Designing a minibinder against a phage structural protein

The target is a phage structural protein from Bacillales, or possibly one domain of it. Its sequence is: MANIQLFDASKVTVILNNMAVTGFKKGTFVTANKDDDAVTVESNAQGESTWTINASKLGTIQLTLNQTSPFCKVLNKLANNHTFFPIWVNDPINKEKRGGTQAMVTKVADATYSDGNEGRQYTIKVGDFQIINS

The binder has 67 residues and starts as: SDDEDDIIAILLLLASNMIDQPDKYAEAERLLERIIERIRENPGSFGEDAESYIEIAEELLEKVRSQ

Modelled complex:
Amino acid sequence: MANIQLFDASKVTVILNNMAVTGFKKGTFVTANKDDDAVTVESNAQGESTWTINASKLGTIQLTLNQTSPFCKVLNKLANNHTFFPIWVNDPINKEKRGGTQAMVTKVADATYSDGNEGRQYTIKVGDFQIINS
Amino acid sequence: SDDEDDIIAILLLLASNMIDQPDKYAEAERLLERIIERIRENPGSFGEDAESYIEIAEELLEKVRSQ
Repeated sequence: MANIQLFDASKVTVILNNMAVTGFKKGTFVTANKDDDAVTVESNAQGESTWTINASKLGTIQLTLNQTSPFCKVLNKLANNHTFFPIWVNDPINKEKRGGTQAMVTKVADATYSDGNEGRQYTIKVGDFQIINS
Repeated sequence: SDDEDDIIAILLLLASNMIDQPDKYAEAERLLERIIERIRENPGSFGEDAESYIEIAEELLEKVRSQ
């Protein structure tokens, strides 16, 4: 039997260059993942296994903000200037911190015009992506 | 206006870099105070965003003053 754990997204915080990000769109407003698997394994014709450790520290953080968030302007400026910055996603329920110190905005969301609140999605690549338990 | 918003975004980024540097805490404090003053002197230039920018600056100011 899997344990059921209550996740409260309202406790997750995002610290961008020492600033607490505000104005998140409702729903899935942040994701933070490593881009590649940490280890791969392949078998040869003789049934022997080869284990490869992926040394890449590349990760991706996606933020979805309301268009009225003041952080849209901050992120647009970082994107336009190709500026490196630290970003951390803090999850106090799981006692986990995801992010790194060398991140850059790689995609500013397309404008979406619909009858819903689509928000603005920013894709941030993190060159030194870390998952830190505290 | 877009020009004033761009200036504030740049200044907030600059100040946010300084609050991790102990030899720049006093400079960061002065910069954050000037950001708030600039917005309060001409809030019409920032429209509905003025209060949000002040809140960001005040959180950074509290952080650097608690050092």

The site on the target includes a loop bearing Asn17 and Asn18, the adjoining strand residue Met19, and a helical surface made of Pro70, Phe71, Lys73, Val74, Lys77 and Leu78. The binder faces it with helices 1 and 3. All structures and outcomes here come from prediction, with no binding measured. Every change is made in the binder, and each mutant is compared with the reference, the best design so far.

1. What verdict would you give serine 16 to isoleucine for binding the target? Very unfavourable; predicted binding drops sharply. The binder's Ser16, in helix 1, hydrogen bonds with the target's Asn17 and Asn18 and rests against its Met19. The mutant cannot be placed reliably, probably because isoleucine removes the hydroxyl and adds bulk beside a polar loop.

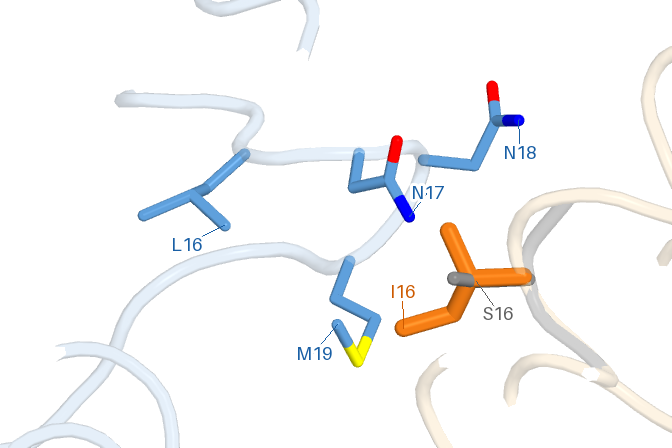
Serine 16 to isoleucine, overlaid on the earlier pose near target Asn17, Asn18 and Met19, with the old side chain gray, the new one orange and target residues blue. Each close-up shows one of several predicted models, with close polar atoms joined by dashes; the text goes by what most predictions agree on, which may be fewer bonds.

2. Does isoleucine 10 to tryptophan enhance binding to the target? No, predicted binding is essentially unaltered. Both side chains lie against the target's Lys77 from helix 1. The larger ring finds no new partner, and the reference stays.

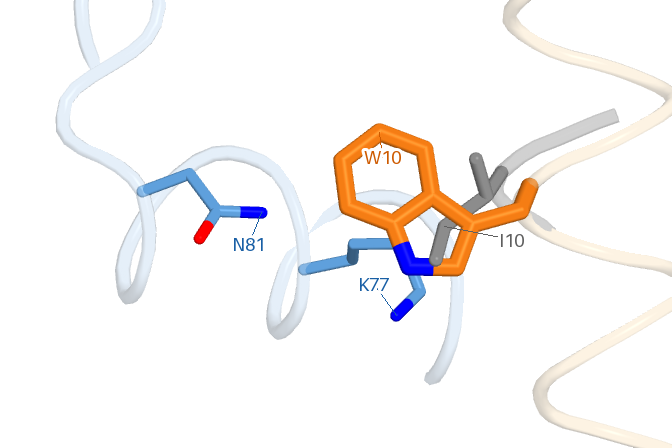
Isoleucine 10 to tryptophan, with target Lys77 and Asn81.

3. Would you expect aspartate 49 to valine to loosen the binder's hold? No, the predicted hold tightens. This helix 3 position only grazes the target's Thr68 before and after, so the contacts do not explain the gain. The mutant becomes the reference.

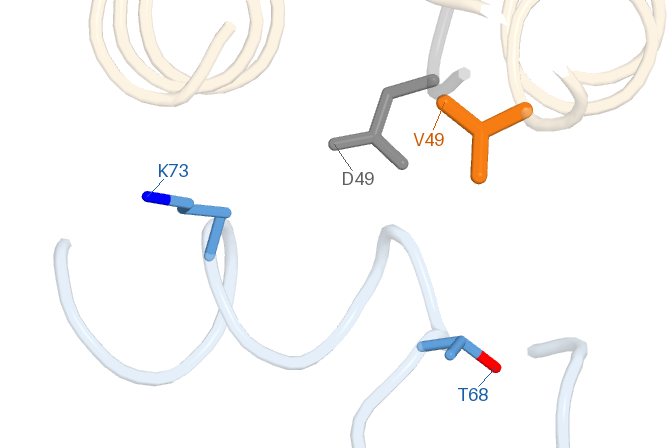
Aspartate 49 to valine, with target Thr68 and Lys73.

4. If serine 52 to phenylalanine went into the binder, would the complex be more or less stable? Less stable, by prediction. Ser52, in helix 3, sits against the target's Pro70, whereas the mutant has no dependable binding position. A rigid aromatic ring may fit poorly there.

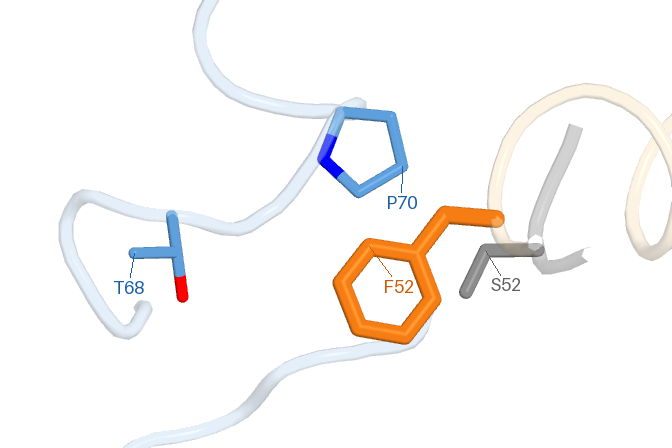
Serine 52 to phenylalanine, with target Thr68 and Pro70.

5. How would isoleucine 10 to serine change engagement with the target? It strengthens predicted engagement. Serine keeps the contact with the target's Lys77 and adds a hydrogen bond to it. Neither isoleucine nor tryptophan offers a side-chain acceptor for a lysine, which plausibly explains the advantage. Ser10 joins Val49 in the reference.

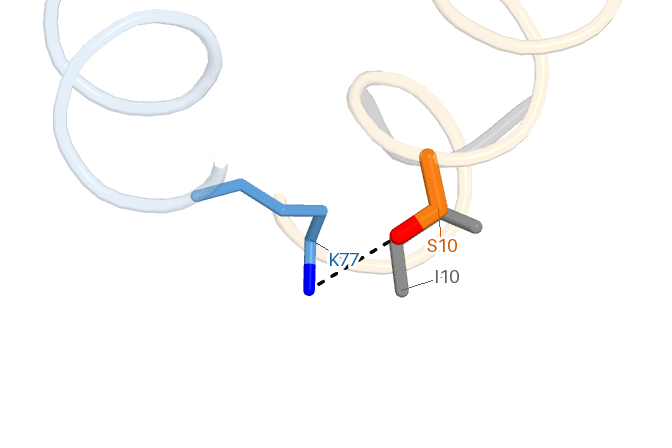
Isoleucine 10 to serine, with target Lys77.

6. What is your verdict on serine 16 to valine together with aspartate 20 to lysine? Unfavourable; predicted binding goes down. Val16 still touches the target's Asn17 and Met19 but loses serine's hydrogen bonds. Further along helix 1, Lys20 bonds to target Asn17, where Asp20 bonds to target Asn18. The binder's own Asn17 and Ile19 also lose their contacts with that loop. The polar network appears to suffer, though neither change can be blamed alone.

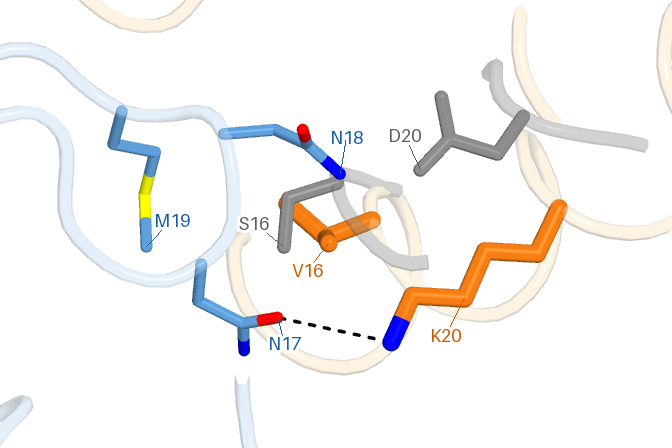
Serine 16 to valine and aspartate 20 to lysine, with target Asn17, Asn18 and Met19.

7. Does isoleucine 56 to tyrosine enhance binding? No, it greatly reduces predicted binding. Ile56, in helix 3, nestles among the target's Met19, Pro70 and Phe71. With tyrosine, no convincing complex emerges. This hydrophobic patch likely has too little room for the ring and no good partner for its hydroxyl.

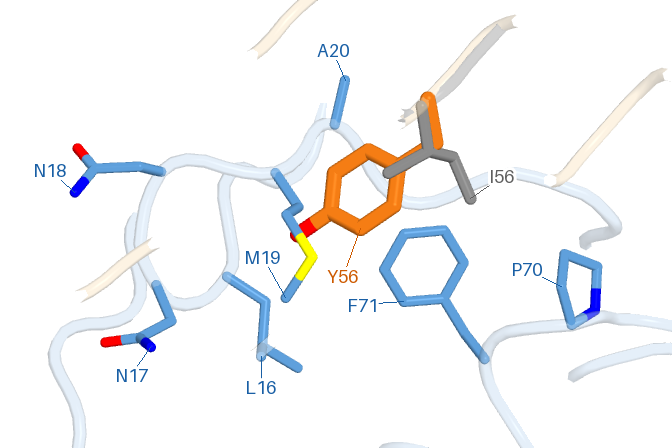
Isoleucine 56 to tyrosine, overlaid on the earlier pose near target Met19, Pro70 and Phe71.

8. Would you expect alanine 9 to glutamate, with leucine 13 to phenylalanine, to loosen the hold? Yes, the predicted hold loosens greatly. From helix 1, Ala9 meets the target's Lys73 and Val74, while Leu13 covers its Val74, Lys77 and Leu78. The mutant's placement is uncertain. Both replacements are larger and could crowd the target helix, but their effects cannot be separated.

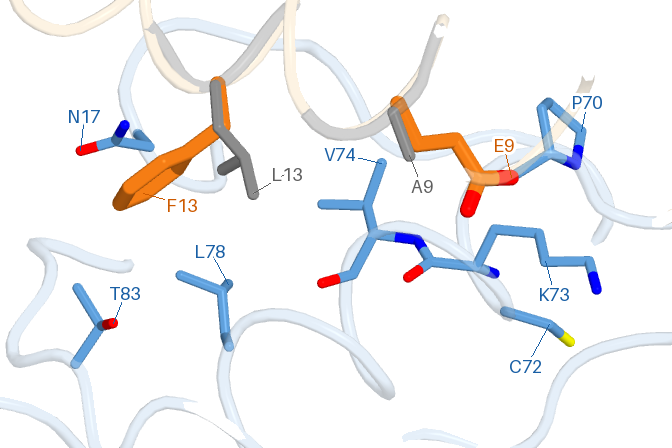
Alanine 9 to glutamate and leucine 13 to phenylalanine, overlaid on the earlier pose near target Lys73, Val74 and Leu78.

9. With leucine 60 to alanine, would the complex be more or less stable? It is predicted to be less stable. Leu60 reaches from helix 3 to the target's Asn18 and Met19, and alanine keeps no consistent contact. A methyl group seems too short to span the gap.

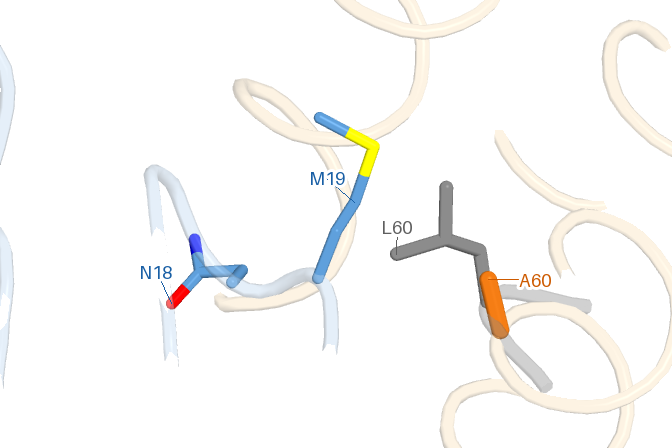
Leucine 60 to alanine, with target Asn18 and Met19.

10. How would alanine 9 to asparagine affect engagement? It severely weakens predicted engagement. Ala9 fits against the target's Lys73 and Val74, and changing it alone leaves the binder without a reliable position. Together with the earlier glutamate mutant, this suggests a close approach between helices that disfavours larger polar groups.

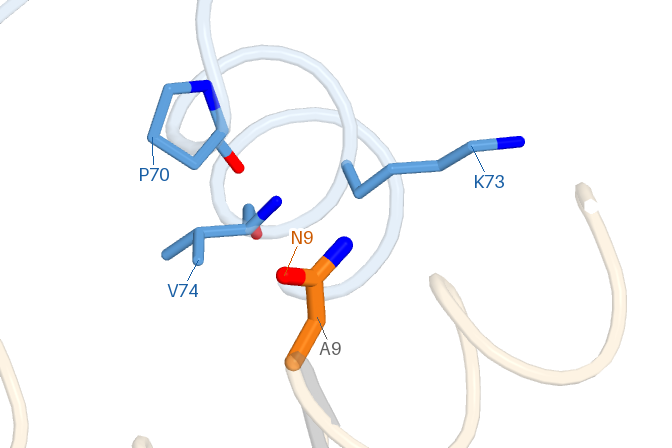
Alanine 9 to asparagine, overlaid on the earlier pose near target Pro70, Lys73 and Val74.

11. What verdict would you give aspartate 6 to serine? Very unfavourable; predicted binding falls steeply. In the reference, Asp6 of helix 1 forms a salt bridge with the target's Lys77. Short, uncharged serine makes no lasting contact. The binder's Asp2 also loses its salt bridge to target Lys73, and Ala9 parts from target Lys73 and Val74. Asp6 therefore appears to pin down this end of the helix.

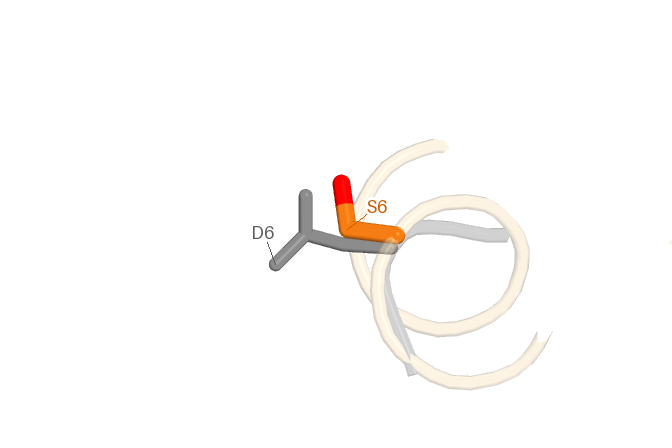
Aspartate 6 to serine, with the old binder overlaid on the new pose and no target residue near enough to draw.

12. Does tyrosine 53 to tryptophan enhance binding? Yes, it enhances predicted binding. Tyr53, in helix 3, lies against the target's Pro70. Tryptophan keeps that contact and also reaches target Val74, so its broader ring probably covers more hydrophobic surface. Trp53 enters the reference.

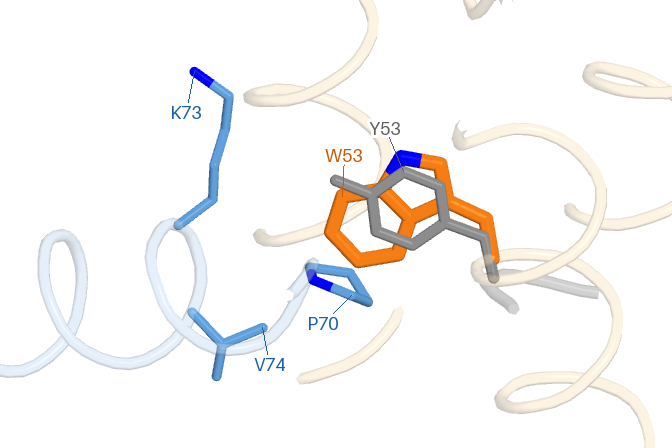
Tyrosine 53 to tryptophan, with target Pro70, Lys73 and Val74.

13. Would you expect serine 16 to isoleucine to loosen the hold of this updated reference? Yes, the predicted hold again loosens greatly. This time the mutant can be placed, with Ile16 against the target's Asn17 and Met19, but serine's hydrogen bonds are gone. So are those from the binder's Asn17 and Asp20 to the loop. Binder Leu13 leaves target Val74, while Ala9 gains a contact with target Lys77. Hydrophobic contact seems a poor substitute for the polar network.

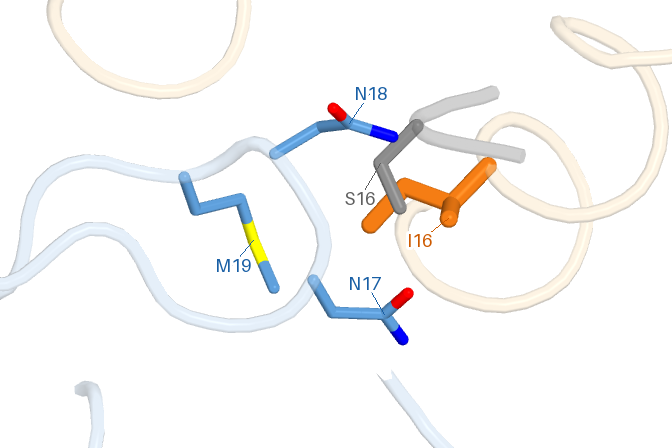
Serine 16 to isoleucine, with target Asn17, Asn18 and Met19.

14. If serine 52 to glutamate and valine 64 to leucine went in together, would the complex be more or less stable? More stable, by prediction. Glu52 rests against the target's Pro70 as serine does, and position 64, also in helix 3, has no regular target contact in either form. The contacts leave the gain unexplained, and neither change can take sole credit. Both pass into the reference.

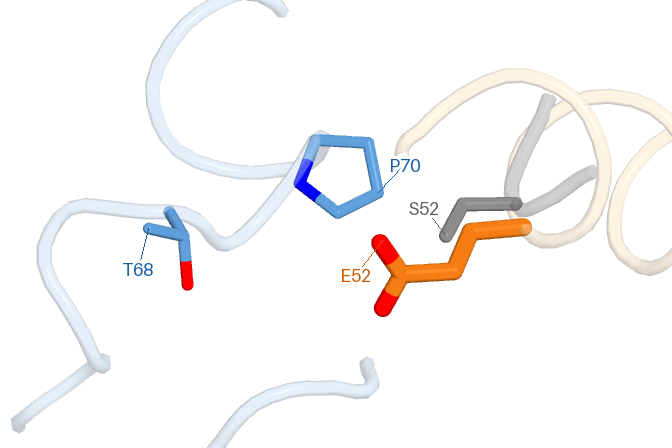
Serine 52 to glutamate, with target Thr68 and Pro70.

15. How would aspartate 5 to glutamate, with serine 66 to alanine, affect engagement? Predicted engagement is about unchanged. In helix 1, the longer Glu5 leans on the target's Lys73, which aspartate only brushes. Position 66, in helix 3, stays clear of the target, and binder Trp53 loses its contact with target Val74. The gain and loss may cancel, and the reference stays.

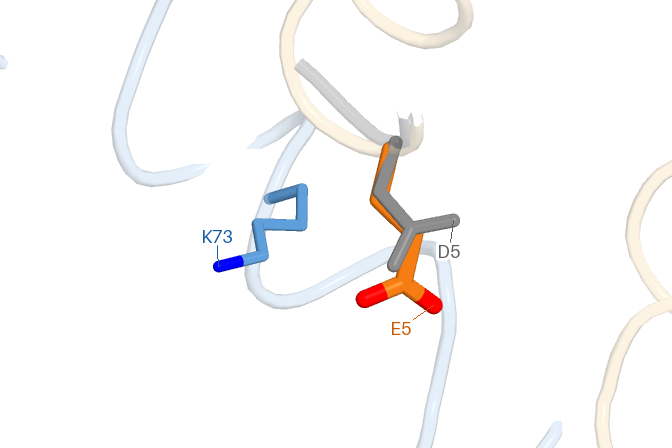
Aspartate 5 to glutamate, with target Lys73.

16. What is your verdict on leucine 13 to isoleucine together with serine 16 to leucine? Very unfavourable; predicted binding goes far down. Ile13 keeps the target's Lys77 and Leu78 but misses its Val74. Leu16 touches target Asn17 and Met19 without serine's hydrogen bonds, and the binder's Asn17, Ile19 and Asp20 lose their loop contacts. The result resembles the other replacements of Ser16, although Ile13 may contribute.

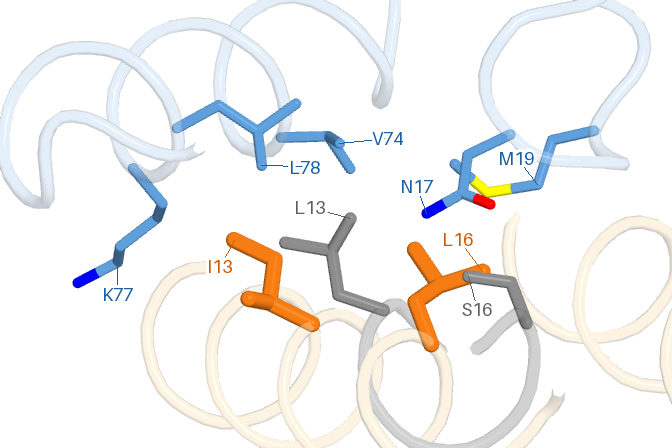
Leucine 13 to isoleucine and serine 16 to leucine, with target Asn17, Met19, Val74, Lys77 and Leu78.

17. Does tryptophan 53 to phenylalanine enhance binding? No, it reduces predicted binding. Like the original tyrosine, phenylalanine contacts the target's Pro70 but falls short of its Val74. This supports the idea that tryptophan's reach is what helps.

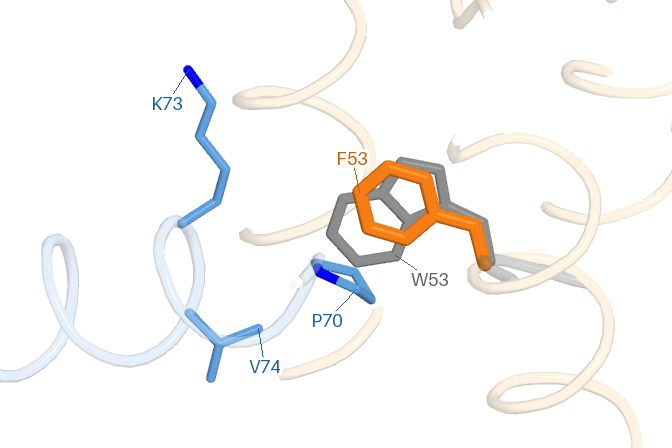
Tryptophan 53 to phenylalanine, with target Pro70, Lys73 and Val74.

18. Would you expect aspartate 5 to valine, with leucine 13 to tyrosine, to loosen the hold? Yes, the predicted hold loosens greatly. Asp5 only skims the target's Lys73, whereas Leu13 sits on its Val74, Lys77 and Leu78. The mutant yields no trustworthy arrangement. Crowding by the ring is a reasonable suspicion, but position 13 is never changed alone, and the lost charge may matter too.

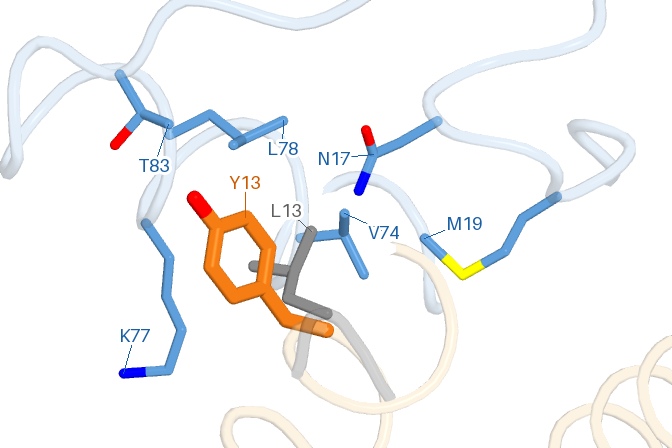
Leucine 13 to tyrosine, overlaid on the earlier pose near target Val74, Lys77 and Leu78.

The best design is mutant 14, which carries Ser10, Val49, Glu52, Trp53 and Leu64. It is predicted to bind far better than the starting design, with a confidently modelled interface. Its sequence is: SDDEDDIIASLLLLASNMIDQPDKYAEAERLLERIIERIRENPGSFGEVAEEWIEIAEELLEKLRSQ

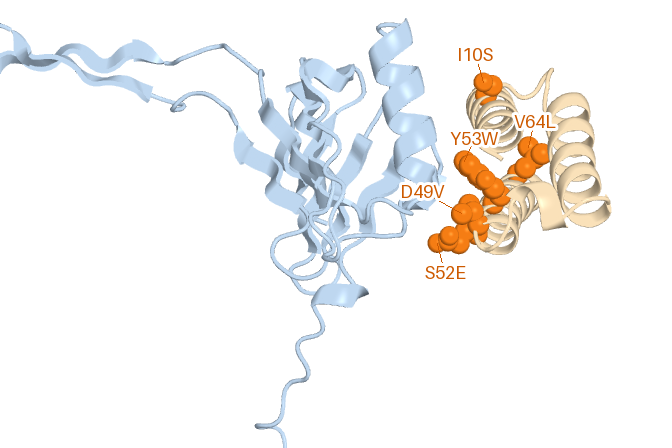
The final complex, with the target pale blue, the binder pale orange and side chains that differ from the start as orange spheres.

At the target's Asn17 and Asn18 loop, the predictions favor hydrogen bonding, centred on a small serine at binder position 16 and supported by the binder's Asn17, Asp20 and Lys63. At the target's lysines they favor oxygen-bearing partners: Asp6 and Ser10 for Lys77, and Asp2 for Lys73.

Across the target's hydrophobic surface, they favor side chains matched to the available space. The binder uses a small Ala9 beside Val74, Leu13 over Val74 and Leu78, a broad Trp53 spanning Pro70 and Val74, Ile56 among Met19, Pro70 and Phe71, and a Leu60 long enough to reach Met19. Val49 and the pair of Glu52 and Leu64 are also favored, for reasons the contacts do not reveal.

The predictions argue against hydrophobic replacements for binder Ser16, removing the charge of Asp6, larger polar residues at 9, phenylalanine at 52, tyrosine at 56, and smaller side chains at 53 or 60. Aromatic rings at 13 also look risky, though that evidence comes only from paired changes.